# Editing a minibinder against an eel immunoglobulin domain

The starting design is a helical minibinder of 92 residues that sits mainly against the loops of its target, an immunoglobulin domain-containing protein from eels (Anguilliformes). All structures and binding outcomes here are a model's plausible estimates, and none has been measured.

Target sequence: MNTETILGSLAVTIFLLPGVLSDGWSVQHPAGPIYAVPGSAVIIPCLYGYPDPGQRYRVRSVMWCRNQAYCVTPRYVYHSEGIFPELAYQGRVEYLGDEANNCTLKINDLRVSDSGMYVFRFITDHPVEKLPGQAGVLLLVTGKTAGFLKSI

Starting binder: MEDEEELRREIREIRRLIREVRRLIRELLRLQEGDENPRFSREELENLEESLEEMYENLNVDPEEARKIIRHLKDIARVVEDAIKEVRERRQ

Co-folded model of the target and the binder:
């Protein structure tokens, strides 16, 4: 009995992806949807930056939200200061990034209700900040586990 | 004693900031009527206002949380103010 041991959606390939904002402020992430099955995990690759010649400024906080273009409403999938957590994600989210240029997020034990548009935001102590408006990364969690794997 | 007075001062500042942001949201909602490209949808602004009202009603924080919330509310105020400026500039 040779069963496929490959989980339904764990592999993510990261290449240079467009996700560019103006004025040197940027968030780069996968351009297309990420497909996953319930019970699996997903890694959302993510890089970010802002203009800081001379390294004079610091990132004060980073956050991920779902279905918010600007991550302004205080309801977060992840927040570096631990404020306003969306309770559905407790214990299931790992921020693999840093407070410099990596914003990669991992979500474990996926549910269909995790489907949505994921947006990353960061706040610095730079006196002039641009709010990065983004389309985000679409995550689609569906119940088609065995059939999908067999078609490949 | 000094910590208790500082916390009371911080709670008053949180409440003041919530009232300020709600005022800004209502102004932005009014200004965005007929705007073809608003930064925030009506639903997004109403959701933000609802979250702020919930925060106001359930304010139970220690001093460290209070300071984090104050910084966050100032950021929200700045973001809404910037959106107001954008709309006003387009209408000129």
């Amino acid at each position: 009995m040779n069963t496929e041991t490959i989980l339904g959606s764990l592999a993510v390939t990261i290449f240079l992806l467009p996700g560019v904002l103006s004025d040197g402020w940027s968030v780069q992430h996968p351009a297309g949807p990420i497909y996953a099955v319930p019970g699996s995990a997903v890694i959302i690759p993510c890089l970010y930056g802002y203009p800081d010649p001379g390294q004079r400024y610091r990132v004060r906080s980073v956050m991920w939200c779902r279905n918010q273009a600007y991550c302004v409403t205080p309801r977060y999938v992840y927040h570096s200061e631990g404020i306003f957590p969306e309770l559905a994600y407790q214990g299931r989210v790992e921020y693999l990034g840093d407070e410099a240029n990596n914003c990669t997020l991992k979500i474990n034990d996926l549910r269909v209700s995790d489907s949505g548009m994921y947006v990353f935001r960061f706040i610095t102590d730079h006196p002039v900040e641009k709010l990065p408006g983004q389309a985000g990364v679409l995550l689609l969690v569906t119940g088609k586990t065995a059939g999908f794997l067999k078609s490949i | 004693m000094e910590d208790e007075e500082e916390l009371r001062r911080e709670i008053r500042e949180i409440r003041r900031l919530i009232r300020e942001v709600r005022r800004l949201i209502r102004e932005l909602l009014r200004l965005q009527e007929g705007d073809e490209n608003p930064r925030f949808s009506r639903e997004e602004l109403e959701n933000l206002e609802e979250s702020l009202e919930e925060m106001y009603e359930n304010l139970n924080v220690d001093p460290e949380e209070a300071r984090k919330i104050i910084r966050h509310l100032k950021d929200i105020a700045r973001v809404v103010e910037d959106a107001i400026k954008e709309v006003r500039e387009r209408r000129q």

The binder's loop residues Arg39 and Phe40 rest against target Tyr70. Its second helix lays Leu48, Ser51 and Met55 along the target stretch from Val72 to Arg75. On its third helix, Lys68, Ile69 and His72 cover target Ile83 and Phe84, while Arg71, Asp75 and Arg78 form salt bridges with target Glu81, Arg121 and Glu129, respectively.

Each mutant is made from, and compared with, the best design so far, which I call the baseline.

## Arginine 71 to leucine

If we change arginine 71 to leucine, we see steady predicted binding. Binder Arg71 pairs with target Glu81 but also lies near the positive target Arg60, which leucine only grazes. Losing an attraction and a repulsion together may roughly cancel out. The baseline keeps arginine.

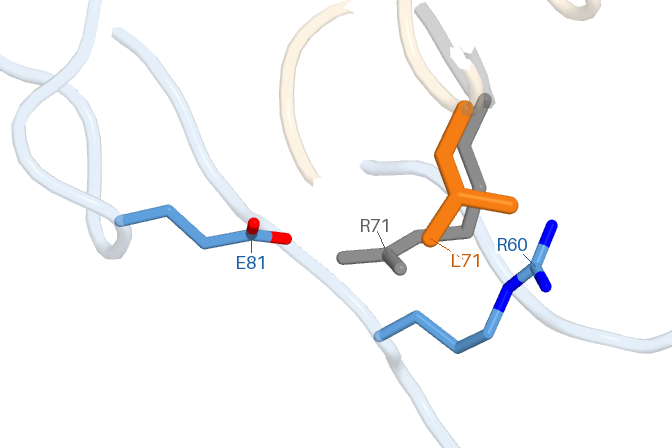
Arginine 71 to leucine, with the old side chain gray, the new one orange, and target Arg60 and Glu81 blue. Only one of the repeated predictions is pictured each time, with dashes for its possible hydrogen bonds; the text goes by what most predictions agree on, which may be fewer bonds.

## Glutamate 36 to proline and arginine 78 to lysine

This mutant's predicted grip on the target is tighter than before. Binder loop position 36 makes no lasting contact either way. Lys78 only brushes target Pro127 and Glu129, giving up arginine's salt bridge but also its closeness to the positive target Arg121. Elsewhere, binder Phe40 leaves target Val72. Less repulsion or a stiffer loop could explain the gain, but the edits are not tested separately. Both enter the baseline.

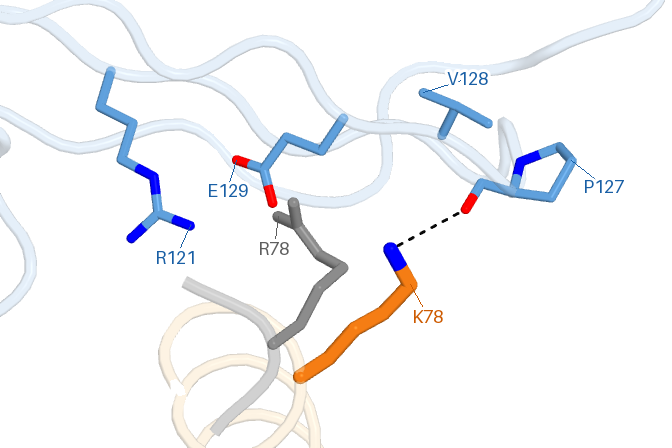
Arginine 78 to lysine, near target Arg121, Pro127, Val128 and Glu129.

## Aspartate 82 to arginine

Introduced into this binder, aspartate 82 to arginine is a large setback for predicted binding. This third-helix position goes from having no stable partner to touching target Glu129 and hydrogen bonding to its backbone. Binder Glu44 and Leu48 also gain contacts, so the contacts do not explain the loss. The edit is dropped.

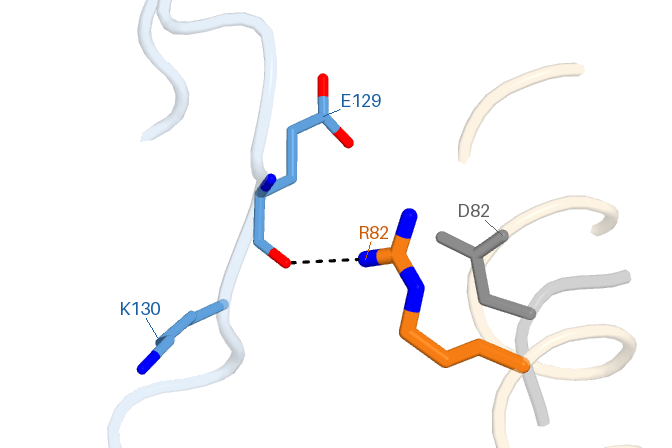
Aspartate 82 to arginine, beside target Glu129 and Lys130.

## Glutamate 57 to arginine

If we change glutamate 57 to arginine, modelled binding stays about level. Neither side chain engages the target from this spot on the second helix, which probably explains why a charge reversal is tolerated. The baseline is unchanged.

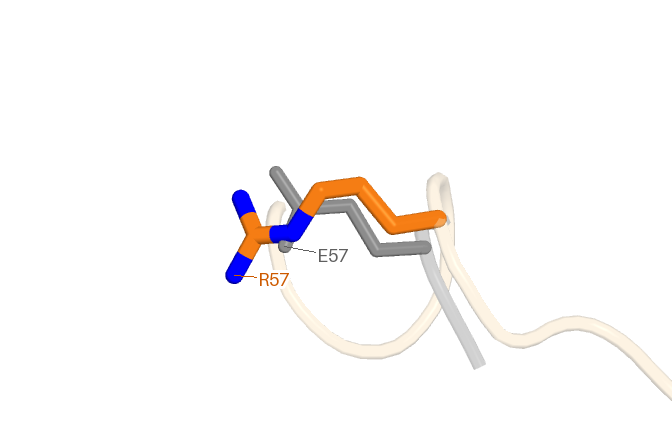
Glutamate 57 to arginine, with no target residue near enough to draw.

## Serine 51 to tryptophan and leucine 52 to histidine

This mutant's computed grip is far looser than before. Binder Ser51 touches target Pro74, and tryptophan extends that contact to Phe84. Position 52 stays out of the interface. The bulky ring may fit poorly, or the more polar histidine may unsettle the binder's own packing. Neither edit is kept.

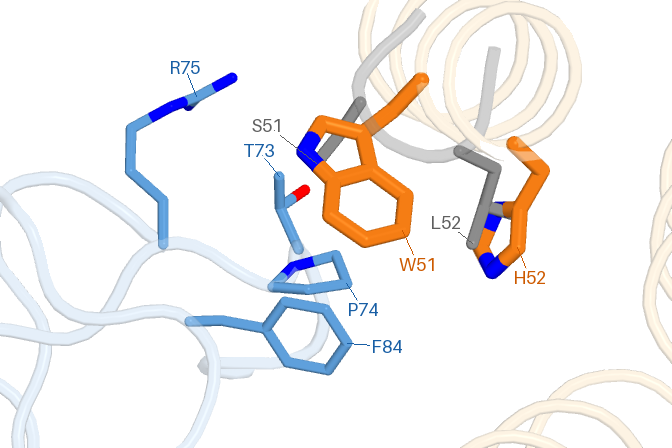
Serine 51 to tryptophan and leucine 52 to histidine, with target Thr73, Pro74, Arg75 and Phe84.

## Phenylalanine 40 to glutamate

Phenylalanine 40 to glutamate is a major setback for predicted binding. The binder's ring lies against target Tyr70, whereas glutamate finds no lasting partner. Binder Glu44 gains contacts with target Gln68 and Ala69, but binder Asp75 loses its salt bridge and Ile76 leaves target Pro74. Removing a hydrophobic loop contact seems to shift the wider interface. Phenylalanine stays.

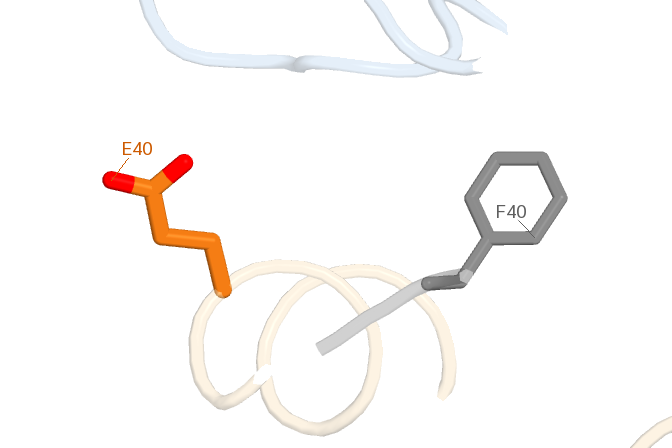
Phenylalanine 40 to glutamate, with the old binder laid onto the new pose and no target residue near enough to draw.

## Glutamate 44 to arginine

If we change glutamate 44 to arginine, we see far looser predicted binding. In the baseline, this second-helix glutamate leans against target Tyr70. The mutant cannot be placed reliably, so there are no new contacts to interpret. Arginine's length or opposite charge may suit this loop poorly, and the edit is discarded.

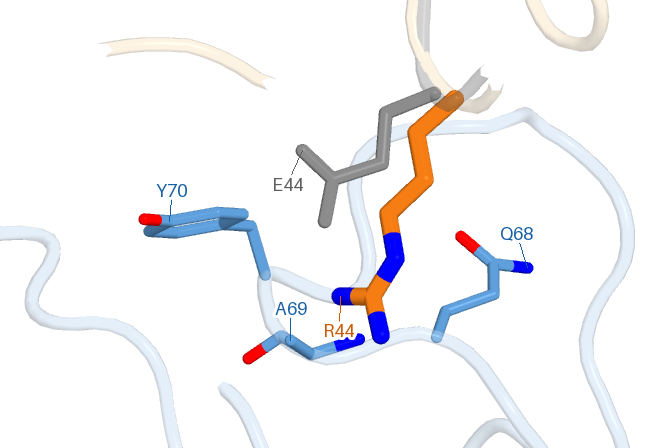
Glutamate 44 to arginine, laid onto the baseline pose beside target Gln68, Ala69 and Tyr70.

## Arginine 39 to leucine and lysine 68 to tryptophan

This mutant's expected grip is much looser than before. In the baseline, binder Arg39 hydrogen bonds through its backbone to target Tyr70 and also bonds to the backbone of Leu131. Binder Lys68 bonds to the backbone of target Glu81 and lies along Ile83. Both replacements remove a flexible, positive hydrogen bond donor, but the mutant's placement is uncertain and either could be responsible. Both are dropped.

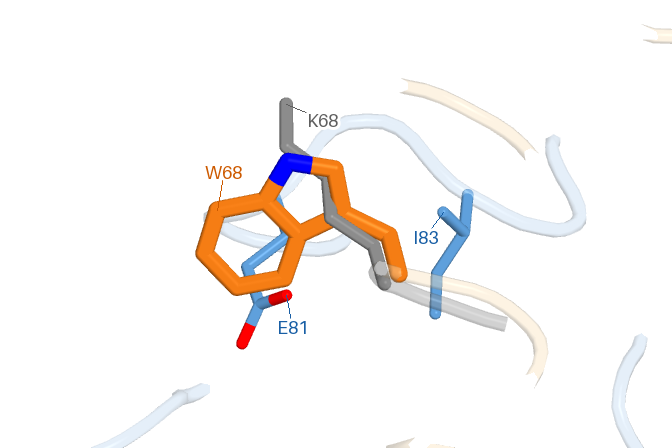
Lysine 68 to tryptophan, laid onto the baseline pose beside target Glu81 and Ile83.

## Isoleucine 76 to tyrosine

Introduced into the third helix, isoleucine 76 to tyrosine is a severe setback for modelled binding. Binder Ile76 makes a nonpolar contact with target Pro74, while the mutant has no trustworthy binding arrangement. A longer, rigid side chain with a polar tip probably lacks room here. Isoleucine stays.

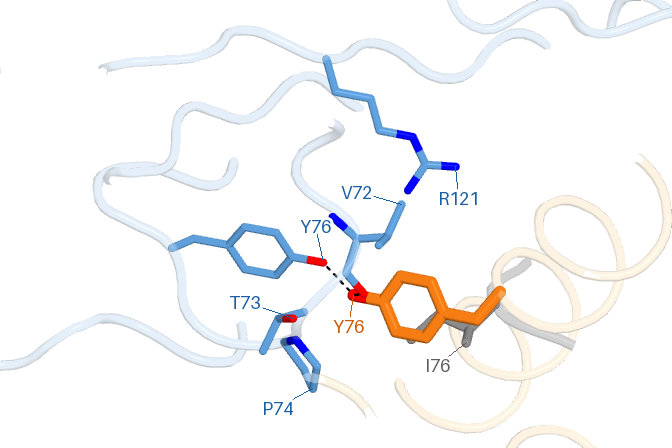
Isoleucine 76 to tyrosine, among target Val72, Thr73, Pro74, Tyr76 and Arg121.

## Serine 51 to isoleucine

If we change serine 51 to isoleucine, predicted binding becomes far looser. Isoleucine keeps the contact with target Pro74 and adds Thr73, and binder Phe40 regains target Val72. As with tryptophan, extra contact accompanies a worse result, suggesting that this position suits something small or polar. The baseline keeps serine.

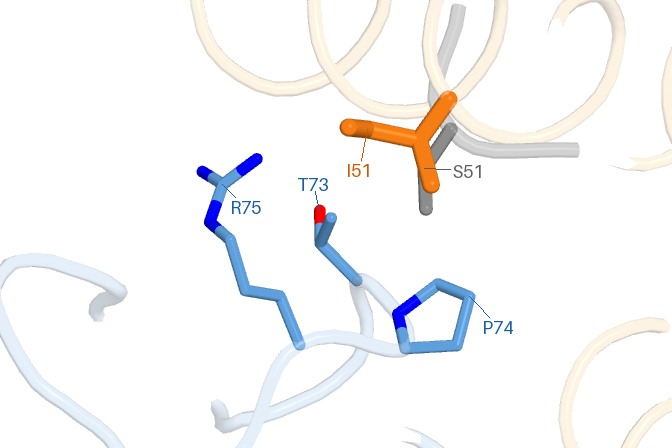
Serine 51 to isoleucine, beside target Thr73, Pro74 and Arg75.

## Phenylalanine 40 to valine and leucine 52 to isoleucine

This mutant's predicted grip is looser than before. Binder Val40 still reaches target Tyr70, and position 52 remains outside the interface. Binder Glu44 gains contacts with target Gln68 and Ala69, while the third helix loses packing against target Pro74, Glu81 and Leu131. Valine may be a partial substitute for the ring, though the other edit could also contribute. Neither is carried forward.

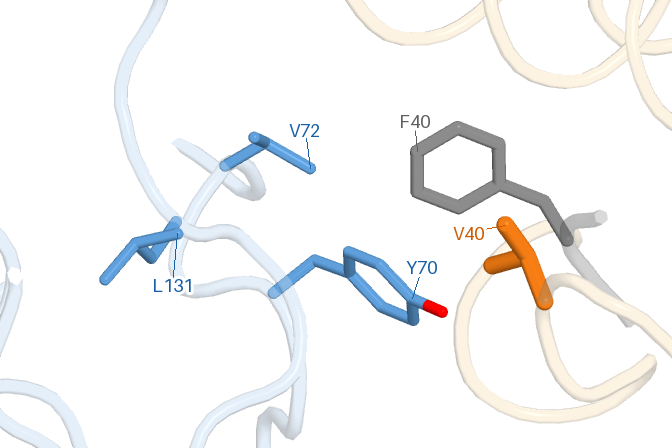
Phenylalanine 40 to valine, with target Tyr70, Val72 and Leu131.

## Glutamate 65 to isoleucine and aspartate 75 to glutamate

Introduced together, these edits are about neutral for predicted binding. Binder position 65 has no regular target partner before or after. Binder Asp75 pairs with target Arg121 but sits near the negative Glu129, whereas the longer glutamate rests against target Ile123 instead. The lost salt bridge may be offset by packing and reduced repulsion. The baseline stands.

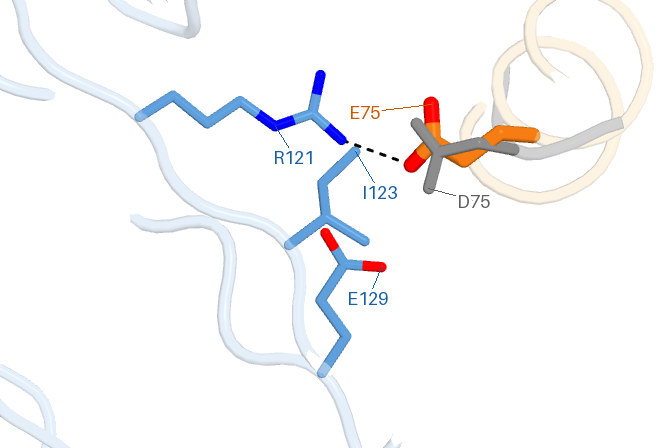
Aspartate 75 to glutamate, near target Arg121, Ile123 and Glu129.

## Arginine 39 to phenylalanine and lysine 68 to glutamate

If we introduce this pair, we see much looser computed binding. The binder again loses the side chains that bond to the backbones of target Leu131 and Glu81, and no dependable placement emerges. Binder Glu68 might also repel target Glu81, although the two edits' effects cannot be separated. Both are discarded.

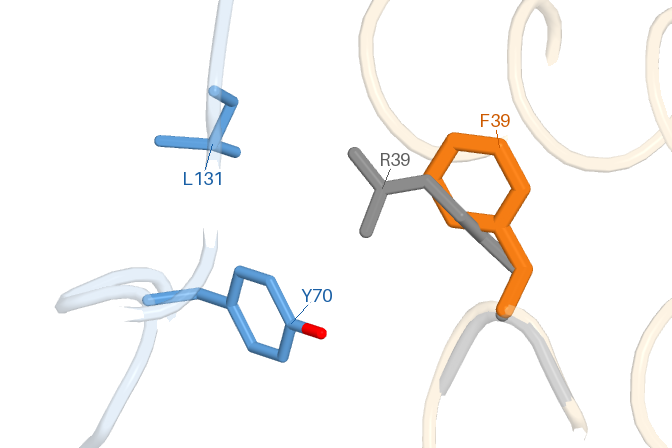
Arginine 39 to phenylalanine, laid onto the baseline pose beside target Tyr70 and Leu131.

## Asparagine 47 to aspartate and histidine 72 to lysine

This mutant's modelled grip is far looser than before. Binder Asn47 only skims target Thr73, whereas His72 hydrogen bonds to target Tyr76 and nestles against Ile83 and Phe84. The mutant's contacts are too uncertain to read. A charged lysine in that largely hydrophobic patch is a plausible cause, but the aspartate cannot be ruled out. Neither edit is kept.

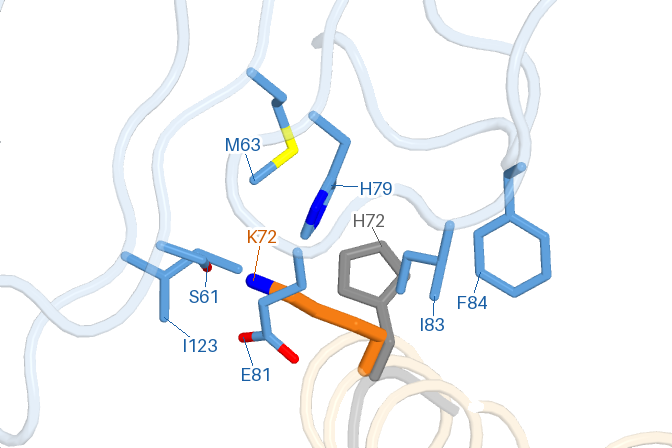
Histidine 72 to lysine, laid onto the baseline pose among target residues including Met63, His79, Ile83 and Phe84.

## Phenylalanine 40 to tyrosine and glutamate 44 to proline

Introduced into this binder, the pair is a setback for predicted binding. Both new residues still touch target Tyr70, with Tyr40 adding target Leu131 and Pro44 adding target Ala69. Farther away, binder Asp75 switches its salt bridge from target Arg121 to Arg60, and binder Lys68 and Ile76 lose some packing. Gains near the loop may come at the third helix's expense. The baseline is unchanged.

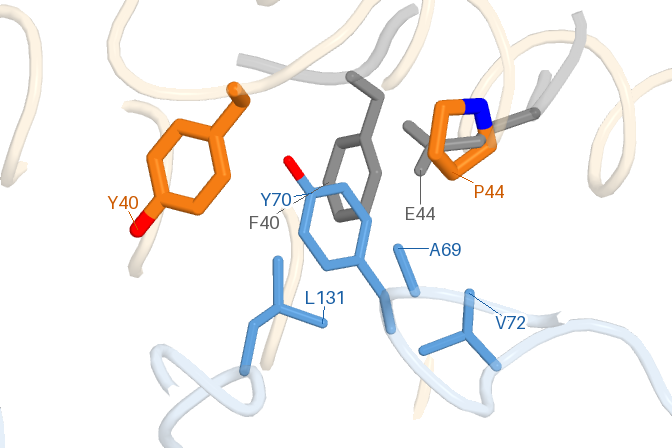
Glutamate 44 to proline and phenylalanine 40 to tyrosine, with target Ala69, Tyr70, Val72 and Leu131.

## Histidine 72 to tyrosine

If we change histidine 72 to tyrosine, we see tighter predicted binding. The new ring gives up target Tyr76 and Ile83, keeps Phe84, meets Pro74 and hydrogen bonds to the backbone of target Val72. Binder Phe40 also regains target Val72, and binder Glu44 bonds to the backbone of target Tyr70, although binder Ile76 leaves Pro74. Tyrosine seems to suit this site by covering nonpolar surface while reaching a polar backbone group. The edit is kept.

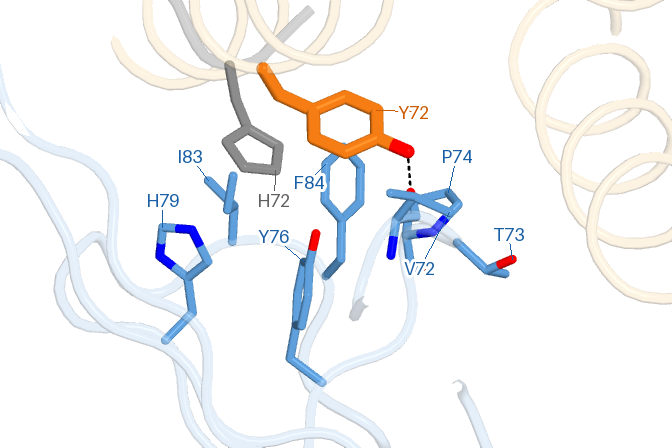
Histidine 72 to tyrosine, among target residues including Val72, Pro74, Tyr76 and Phe84.

## The final design and what the target wants

The best design carries glutamate 36 to proline, histidine 72 to tyrosine and arginine 78 to lysine. It is predicted to bind far better than the start, with a confidently modelled interface.

Final binder: MEDEEELRREIREIRRLIREVRRLIRELLRLQEGDPNPRFSREELENLEESLEEMYENLNVDPEEARKIIRYLKDIAKVVEDAIKEVRERRQ

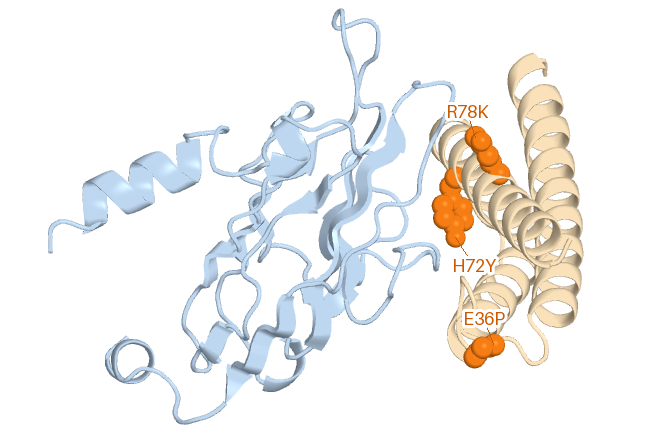
The final complex, with the target pale blue, the binder pale orange and the side chains that differ from the start as orange spheres.

The predictions favor a binder that covers target Tyr70, Val72, Pro74 and Phe84 with well-sized, largely nonpolar side chains. On this binder, that means phenylalanine at 40, tyrosine at 72 and isoleucine at 76, with a small serine at 51. Binder Leu48, Met55 and Ile69 complete the patch, though no mutant tests them.

Around that patch, the predictions favor keeping binder Arg39, Glu44 and Lys68, which all hydrogen bond to the target's loops, although 39 and 68 are only ever edited together. The salt bridges from binder positions 71, 75 and 78 look more negotiable, perhaps because each starts with a like charge nearby.

The predictions argue against larger hydrophobic residues at binder position 51, tyrosine at 76, glutamate at 40, and arginine at 44 or 82. They also argue against adding contacts for their own sake, since several mutants touch more of the target and still fare worse.